The target is a bacterial muconolactone isomerase domain-containing protein.

Target sequence: MKTHVWFAYALLIAAAAPLIAQPPVAVPTTAVMVRLTVKRDVDRPKLMKVMPEEVRATVRLYLDGKIQQWYSQSSGMGVVFIMNSTSVAEAKALINGLPLAKAGLADFEFTALGPLGPLRLLMGDPSKQ

Starting minibinder sequence: SPKTWDDLIKNIRKVMRQVRGFIRYFEEKKEKGEDPKKDEKNIKKLKKLFKAAQEVLKEAKEKKKEDDPEVAKKLKDRLLAILLQAAPYMYGLN

Predicted structure:
């Protein structure tokens, strides 16, 4: 009797909490965009010594399918990657292994990407989503 | 394995697409006339890289059935060498 009464009270408390603070619908992460920007004040001889191993490591990620797309930026020095990672943490782990990251010669911005959630609202009844 | 060779062929085609994109970029830039001699030098280098990648692709397709890991390694090394030469264009270091 005491154990069953305790179980029933725990269920009532757990059932009440979601009604007050429902989270928004999450968009799943299906890719991560990474902007690599070479720092402005880097010592150019030091940068040029690191670049062959940077390219080798990045090519390895690209040929292994971890980097799906690899773009130049229209201005400045650096590249943009589209990675097949499903979390920013996974993408950070791979990118932090790059020689430019280890040497502190570049800045990295990470943007989680997923499907266009608003387009689902146009295709169906929002009250059922 | 046949799957591994299919992945190698896909990667060679990805590299060819990237190099072709840079050829088109410099061809369009050359038409604007800011530095046509430099743009032509870049186009010629990139066209050599594209042709080298085409040769790797042809050999990969021909050698797939033999499934020799030493041949696959040599083809991967050639592809890596092509990418190392193309990378300065990708980083804006050219």
């Amino acid at each position: 009797m005491k154990t069953h009464v305790w179980f029933a009270y725990a269920l009532l408390i757990a059932a009440a909490a979601p009604l007050i603070a429902q989270p928004p619908v999450a968009v799943p992460t299906t890719a991560v965009m990474v902007r690599l920007t070479v720092k402005r004040d880097v010592d150019r001889p030091k940068l040029m010594k690191v670049m062959p191993e940077e390219v080798r490591a990045t090519v390895r990620l690209y040929l292994d399918g971890k980097i799906q797309q690899w773009y130049s930026q229209s201005s400045g020095m650096g590249v943009v990657f589209i990675m097949n990672s499903t979390s920013v943490a996974e993408a950070k782990a791979l990118i932090n292994g790059l020689p430019l990251a280890k040497a502190g010669l570049a800045d990295f911005e990470f943007t989680a990407l997923g499907p266009l959630g608003p387009l689902r609202l146009l295709m169906g009844d929002p009250s059922k989503q | 394995s046949p799957k591994t060779w299919d992945d190698l062929i896909k990667n060679i085609r990805k590299v060819m697409r990237q190099v072709r994109g840079f050829i088109r970029y410099f061809e369009e830039k050359k038409e604007k006339g800011e530095d046509p001699k430099k743009d032509e030098k870049n186009i010629k280098k990139l066209k050599k890289l594209f042709k080298a990648a085409q040769e790797v692709l042809k050999e990969a397709k021909e050698k797939k059935k033999e499934d020799d890991p030493e041949v696959a390694k040599k083809l991967k090394d050639r592809l890596l060498a092509i990418l190392l030469q193309a990378a300065p264009y990708m980083y804006g270091l050219n």

All structures and binding outcomes here are computed rather than measured.

## Mutant 1

Does K14->E/Q18->Y/M90->W in the binder hurt or help binding?

Prediction: It hurts. In the starting design, Q18 in helix 1 hydrogen-bonds to the backbone of target W70, and K14 grazes target Y62. In helix 3, M90 rests against target W70, and its backbone bonds to target S72. The mutant cannot be placed reliably on the target, and no single edit can be blamed.

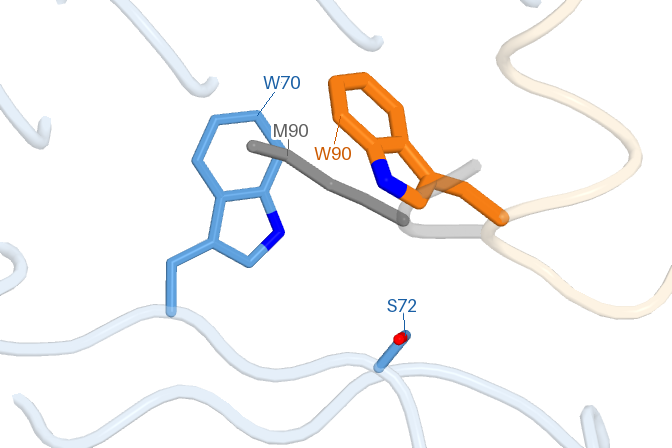
M90->W near target W70 and S72, with the old side chain gray, the new one orange and target residues blue. Only one of the repeated predictions is pictured each time, with dashes for its possible hydrogen bonds; a bond that most other predictions lack is treated as absent in the text.

## Mutant 2

Does L93->W do anything to binding at all?

Prediction: Yes, it weakens it. L93, in the binder's tail loop, nestles among target M48, M51 and M77. With tryptophan, no convincing complex forms, which suggests that its rigid rings are too bulky even for these flexible methionines.

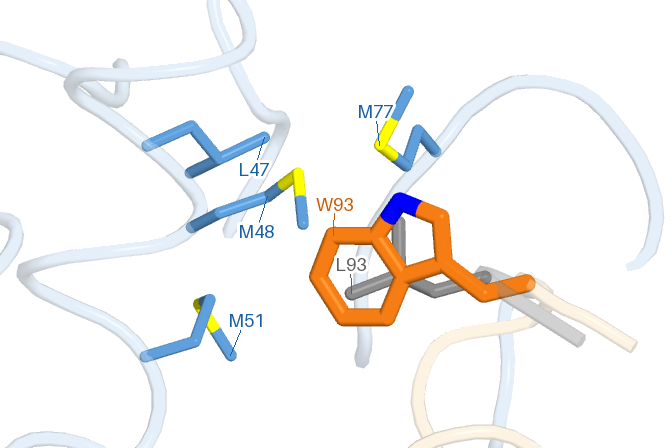
L93->W with target L47, M48, M51 and M77.

## Mutant 3

What is the binding consequence of K14->W/L84->F?

Prediction: Decline. Binder L84, in helix 3, lies against target V55 and R56, while binder K14 only brushes target Y62. Either aromatic replacement might crowd the interface, but the mutant's placement is too uncertain to tell.

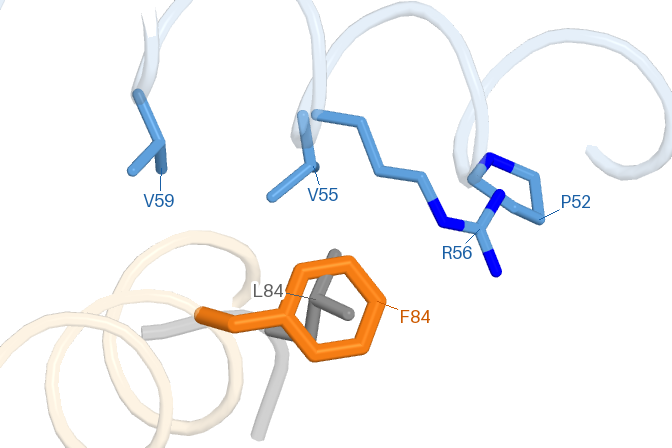
L84->F with target P52, V55, R56 and V59.

## Mutant 4

Should Q18->P be considered a gain-of-binding mutant?

Prediction: Yes, it gains binding and replaces the start as the best design so far. Proline gives up the hydrogen bond to the backbone of target W70 and makes no lasting contact itself, while binder L83 gains contact with target V55. Proline tends to bend helices, so it may act indirectly by reshaping helix 1.

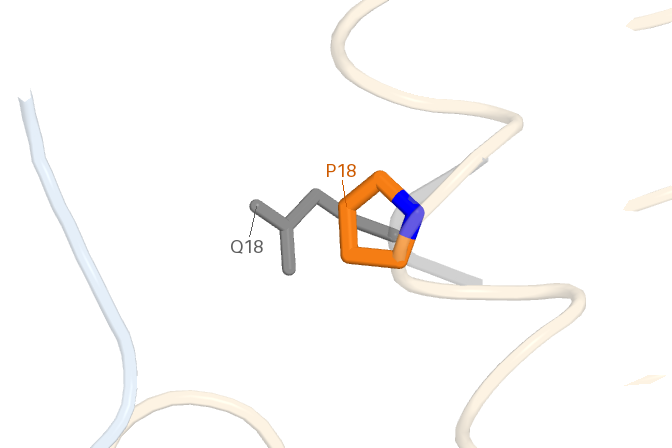
Q18->P, with the old binder laid onto the new pose and no target residue close enough to draw.

## Mutant 5

Is Y91->F something I'd regret ordering, binding-wise?

Prediction: Probably; binding gets far worse. Y91, in the binder's helix 3, sits against target M51, W70 and V79 and shares a backbone hydrogen bond with target G78. Phenylalanine lacks only the hydroxyl, yet leaves no dependable binding arrangement. The hydroxyl thus seems important, although these contacts do not show why.

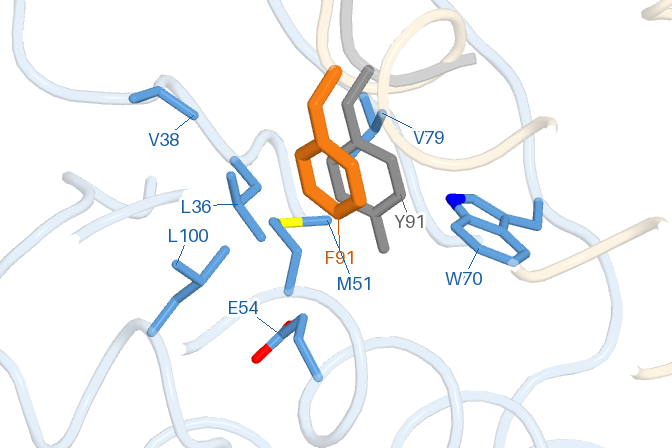
Y91->F among target residues including M51, E54, W70 and V79.

## Mutant 6

Does L84->F/N94->D help binding or hurt it?

Prediction: It hurts badly. In the best design so far, L84 meets target P52 and V55, and the terminal N94 skims target R44. The mutant's position on the target is unresolved. Both mutants carrying F84 lose ground, hinting that the ring is too large, though neither isolates it.

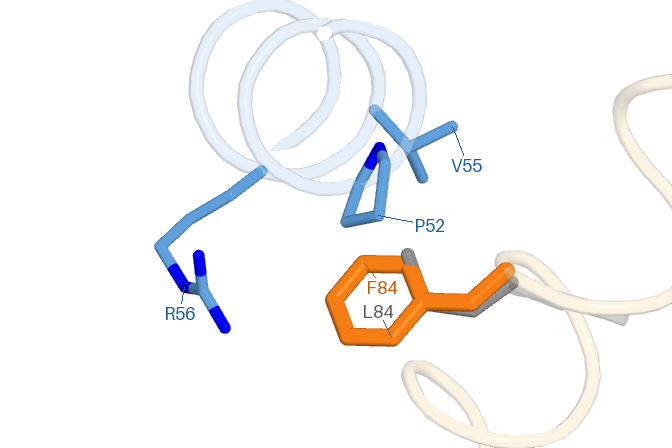
L84->F with target P52, V55 and R56.

## Mutant 7

Does A81->E/L84->V have any effect on binding?

Prediction: Yes, it strengthens it, and both helix 3 edits are kept. Where A81 has no stable partner, E81 forms a salt bridge with target R56. The smaller V84 retains contact with target P52 and V55 and adds R56. Elsewhere, binder Y91 reaches target L36, and binder N94 hydrogen-bonds to target R44. Charge pairing, a closer fit or both could be responsible.

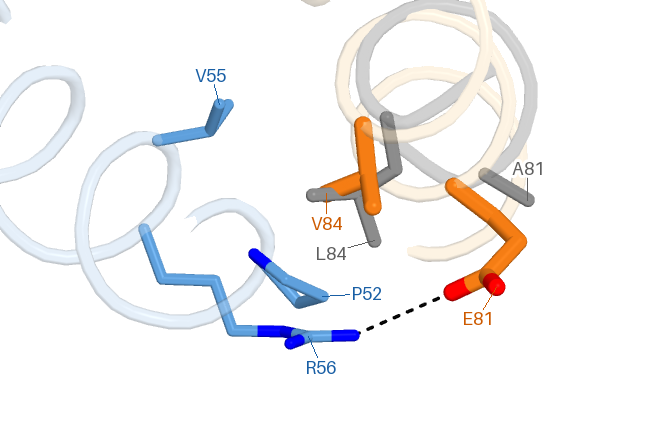
A81->E/L84->V with target P52, V55 and R56.

## Mutant 8

What verdict describes the effect of L93->V on binding?

Prediction: Decline. Valine keeps leucine's contacts with target V38 and L47 and its backbone bond to R44, but trades target M51 and M77 for M48. Other contacts shift both ways: binder N11 gains a hydrogen bond to target Y62, for example, while binder N94 loses its bond to target R44. The shorter side chain may fill the hydrophobic patch less well in this design.

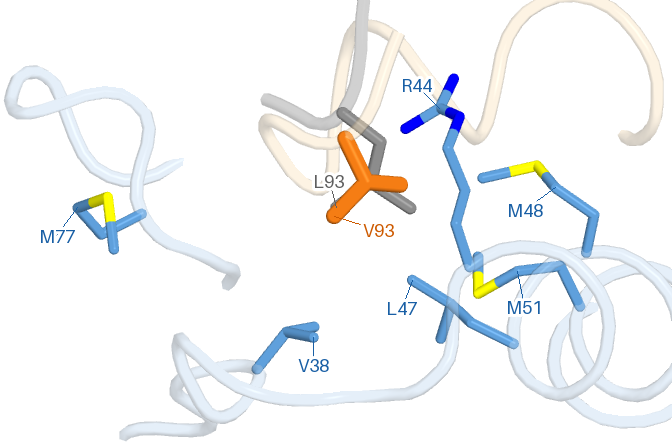
L93->V with target V38, R44, L47, M48, M51 and M77.

## Mutant 9

Does L46->M/L80->E/L93->V count as a gain-of-binding mutant?

Prediction: Yes, it gains binding, and all three edits carry forward. In helix 3, L80 leans on target R56 and V59, whereas E80 forms salt bridges with target R56 and R60. Binder V93 touches target L47, M48 and M77, giving up V38 and M51. Position 46, in helix 2, has no persistent target contact before or after.

Since L93->V alone is unfavorable, the other edits presumably outweigh or alter its effect. The salt bridges are the likeliest reason, but L80->E is never tested alone.

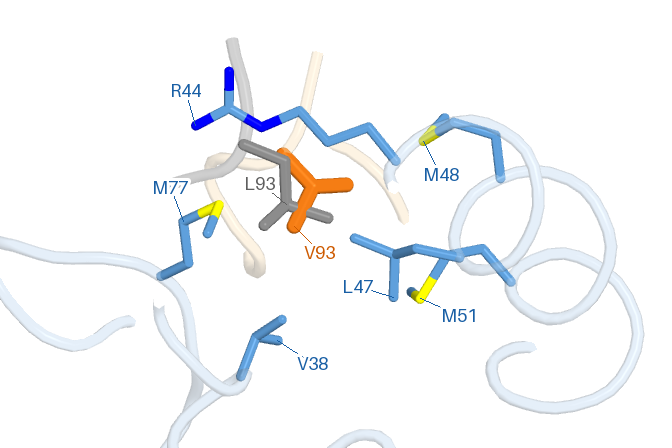
L93->V beside target residues including L47, M48, M51 and M77.

## Mutant 10

Would I regret ordering L83->I, as far as binding goes?

Prediction: Probably; binding becomes much worse. L83, in the binder's helix 3, fits against target V59, Y62, L63 and W70. The isoleucine mutant finds no trustworthy fit. Isoleucine has the same size but branches nearer the backbone, so this hydrophobic site appears sensitive to shape.

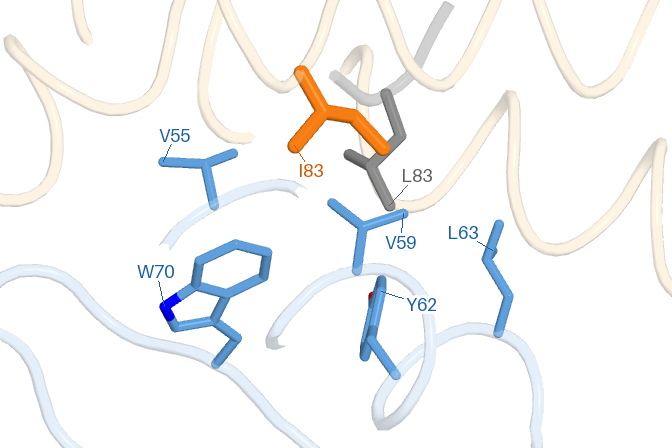
L83->I with target V55, V59, Y62, L63 and W70.

## Mutant 11

Is binding hurt or helped by N11->Q?

Prediction: It is hurt. N11, in the binder's helix 1, lies against target L63 and hydrogen-bonds to its backbone. Glutamine, one carbon longer, makes only glancing contact and may be too long to settle there. New contacts from binder E80 to target V59 and L63 do not compensate.

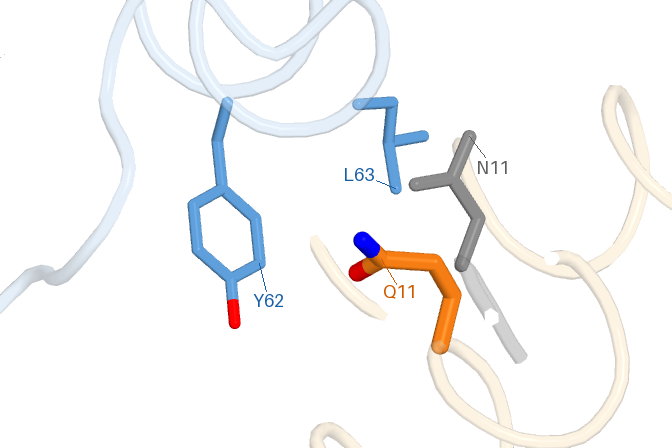
N11->Q with target Y62 and L63.

## Mutant 12

Does K76->R change binding at all?

Prediction: Not really, it's about neutral, and the edit is not kept. K76, in helix 3, has no regular target partner. Arginine forms a salt bridge with target D64, but binder L83 loses touch with target L63, and the two changes may cancel.

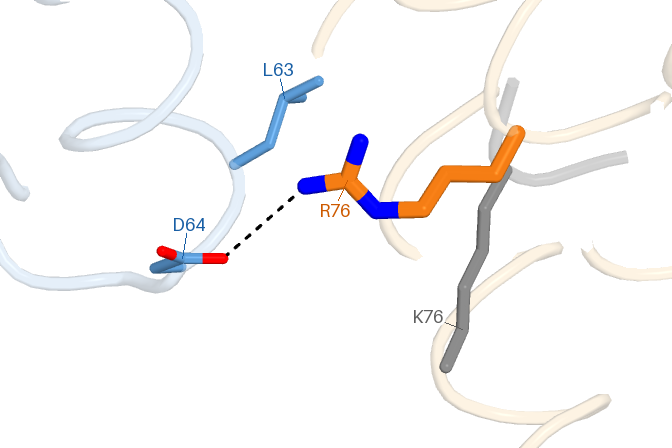
K76->R with target L63 and D64.

## Mutant 13

What does N11->Q/K76->R/N94->V mean for binding?

Prediction: Decline. Binder Q11 keeps the hydrogen bond to the backbone of target L63 but loses asparagine's close packing. Binder R76 touches target L63 and pairs with D64. In the binder's tail, V94 remains peripheral, and V93 moves from target M48 to M51. N11->Q is the natural suspect, being unfavorable alone, though N94->V may contribute.

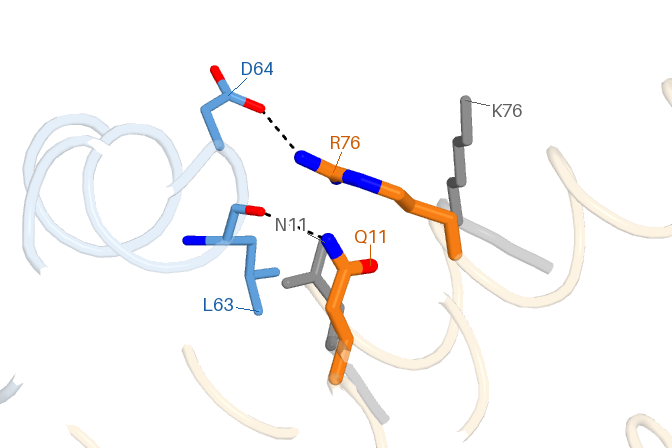
N11->Q/K76->R with target L63 and D64.

## Mutant 14

Should I12->V/K76->R be classed as a gain-of-binding mutant?

Prediction: Yes, it gains binding, and both edits stay. Binder R76 again pairs with target D64, and binder E80 now also presses against target R60. Position 12, in helix 1, makes no sustained target contact with either side chain. Because K76->R alone is neutral, I12->V seems to matter, by itself or together with the arginine, but the contacts do not reveal how.

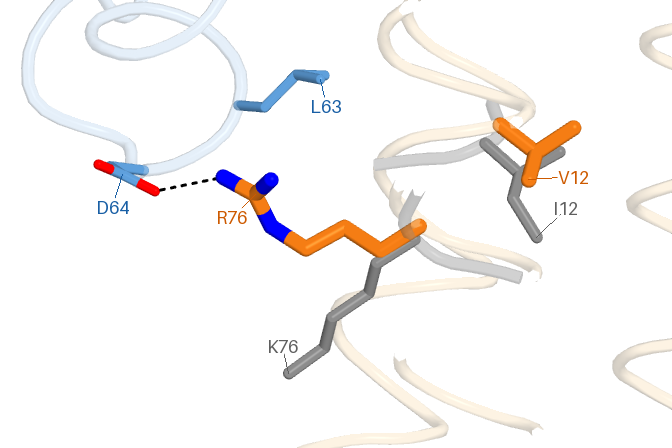
I12->V/K76->R with target L63 and D64.

## Mutant 15

Binding-wise, is F22->L an order I'd regret?

Prediction: No, it improves binding and becomes the best design so far. Neither side chain at this helix 1 position steadily engages the target. Binder K14 gains a hydrogen bond to the backbone of target I67, while binder E80 loses its extra packing against target R60. The smaller leucine may let helix 1 settle differently.

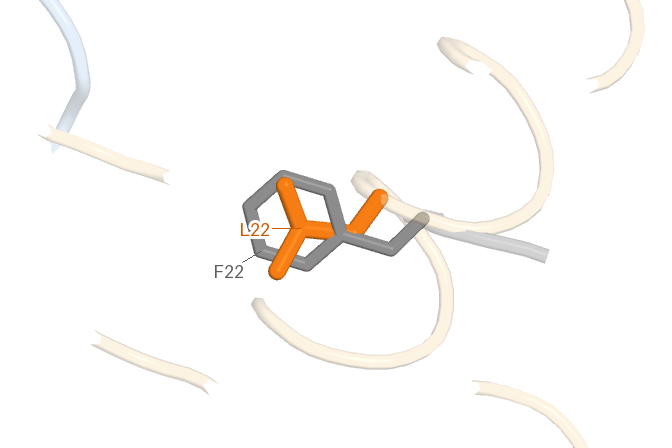
F22->L, with no target residue close enough to draw.

## Mutant 16

Does P18->S/N94->Q hurt or help binding?

Prediction: It hurts greatly, and neither edit is kept. Serine loses proline's faint touch on target Y62, while Q94, like N94, hardly reaches target R44. Binder K14 loses its hydrogen bonds with target Y62 and I67, bonding to the backbone of target Q68 instead. Proline may therefore help position helix 1, although the two edits are not separated.

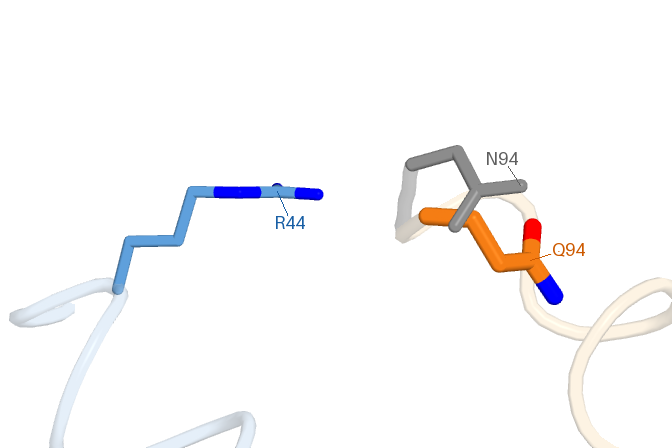
N94->Q with target R44.

## The overall best design

Mutant 15 is the overall best, with far better predicted binding than the start and a confidently modelled interface. It carries I12->V/Q18->P/F22->L/L46->M/K76->R/L80->E/A81->E/L84->V/L93->V.

Final sequence: SPKTWDDLIKNVRKVMRPVRGLIRYFEEKKEKGEDPKKDEKNIKKMKKLFKAAQEVLKEAKEKKKEDDPEVAKKLRDRLEEILVQAAPYMYGVN

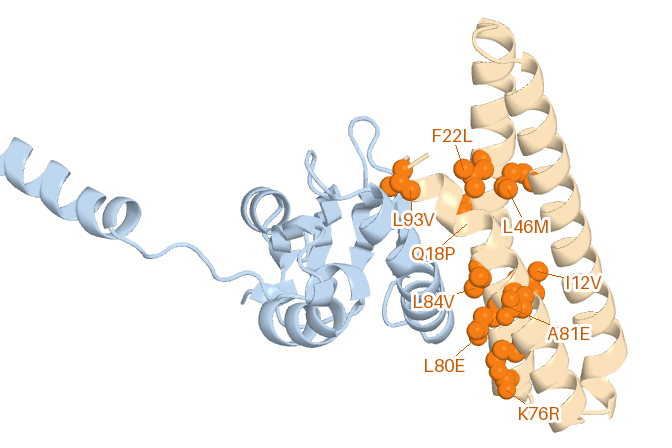
The whole final complex, with the target pale blue, the binder pale orange and side chains that differ from the start as orange spheres.

## What does this target want from a binder?

The predictions favor a precisely shaped hydrophobic face on helix 3. That means leucine at 83 against target V59, Y62 and W70, a compact valine at 84 against target V55, and tyrosine at 91 among target L36, M51, W70 and V79. Binder A87, P88 and M90 complete this face, and V93 in the tail covers target L47, M48 and M77. The backbones of binder 90, 91 and 93 hydrogen-bond to target S72, G78 and R44, respectively.

Beside that face, the favored designs place glutamates at 80 and 81 against target R56, with E80 also reaching target R60. On helix 1, they have asparagine at 11 and lysine at 14 bonding to the target's backbone. Binder V12, P18 and L22 appear to help indirectly.

The predictions argue most clearly against isoleucine at 83 and phenylalanine at 91, and also against tryptophan at 93, glutamine at 11, and valine at 93 without its accompanying edits. Phenylalanine at 84 and serine at 18 look risky too, though both are seen only in combinations.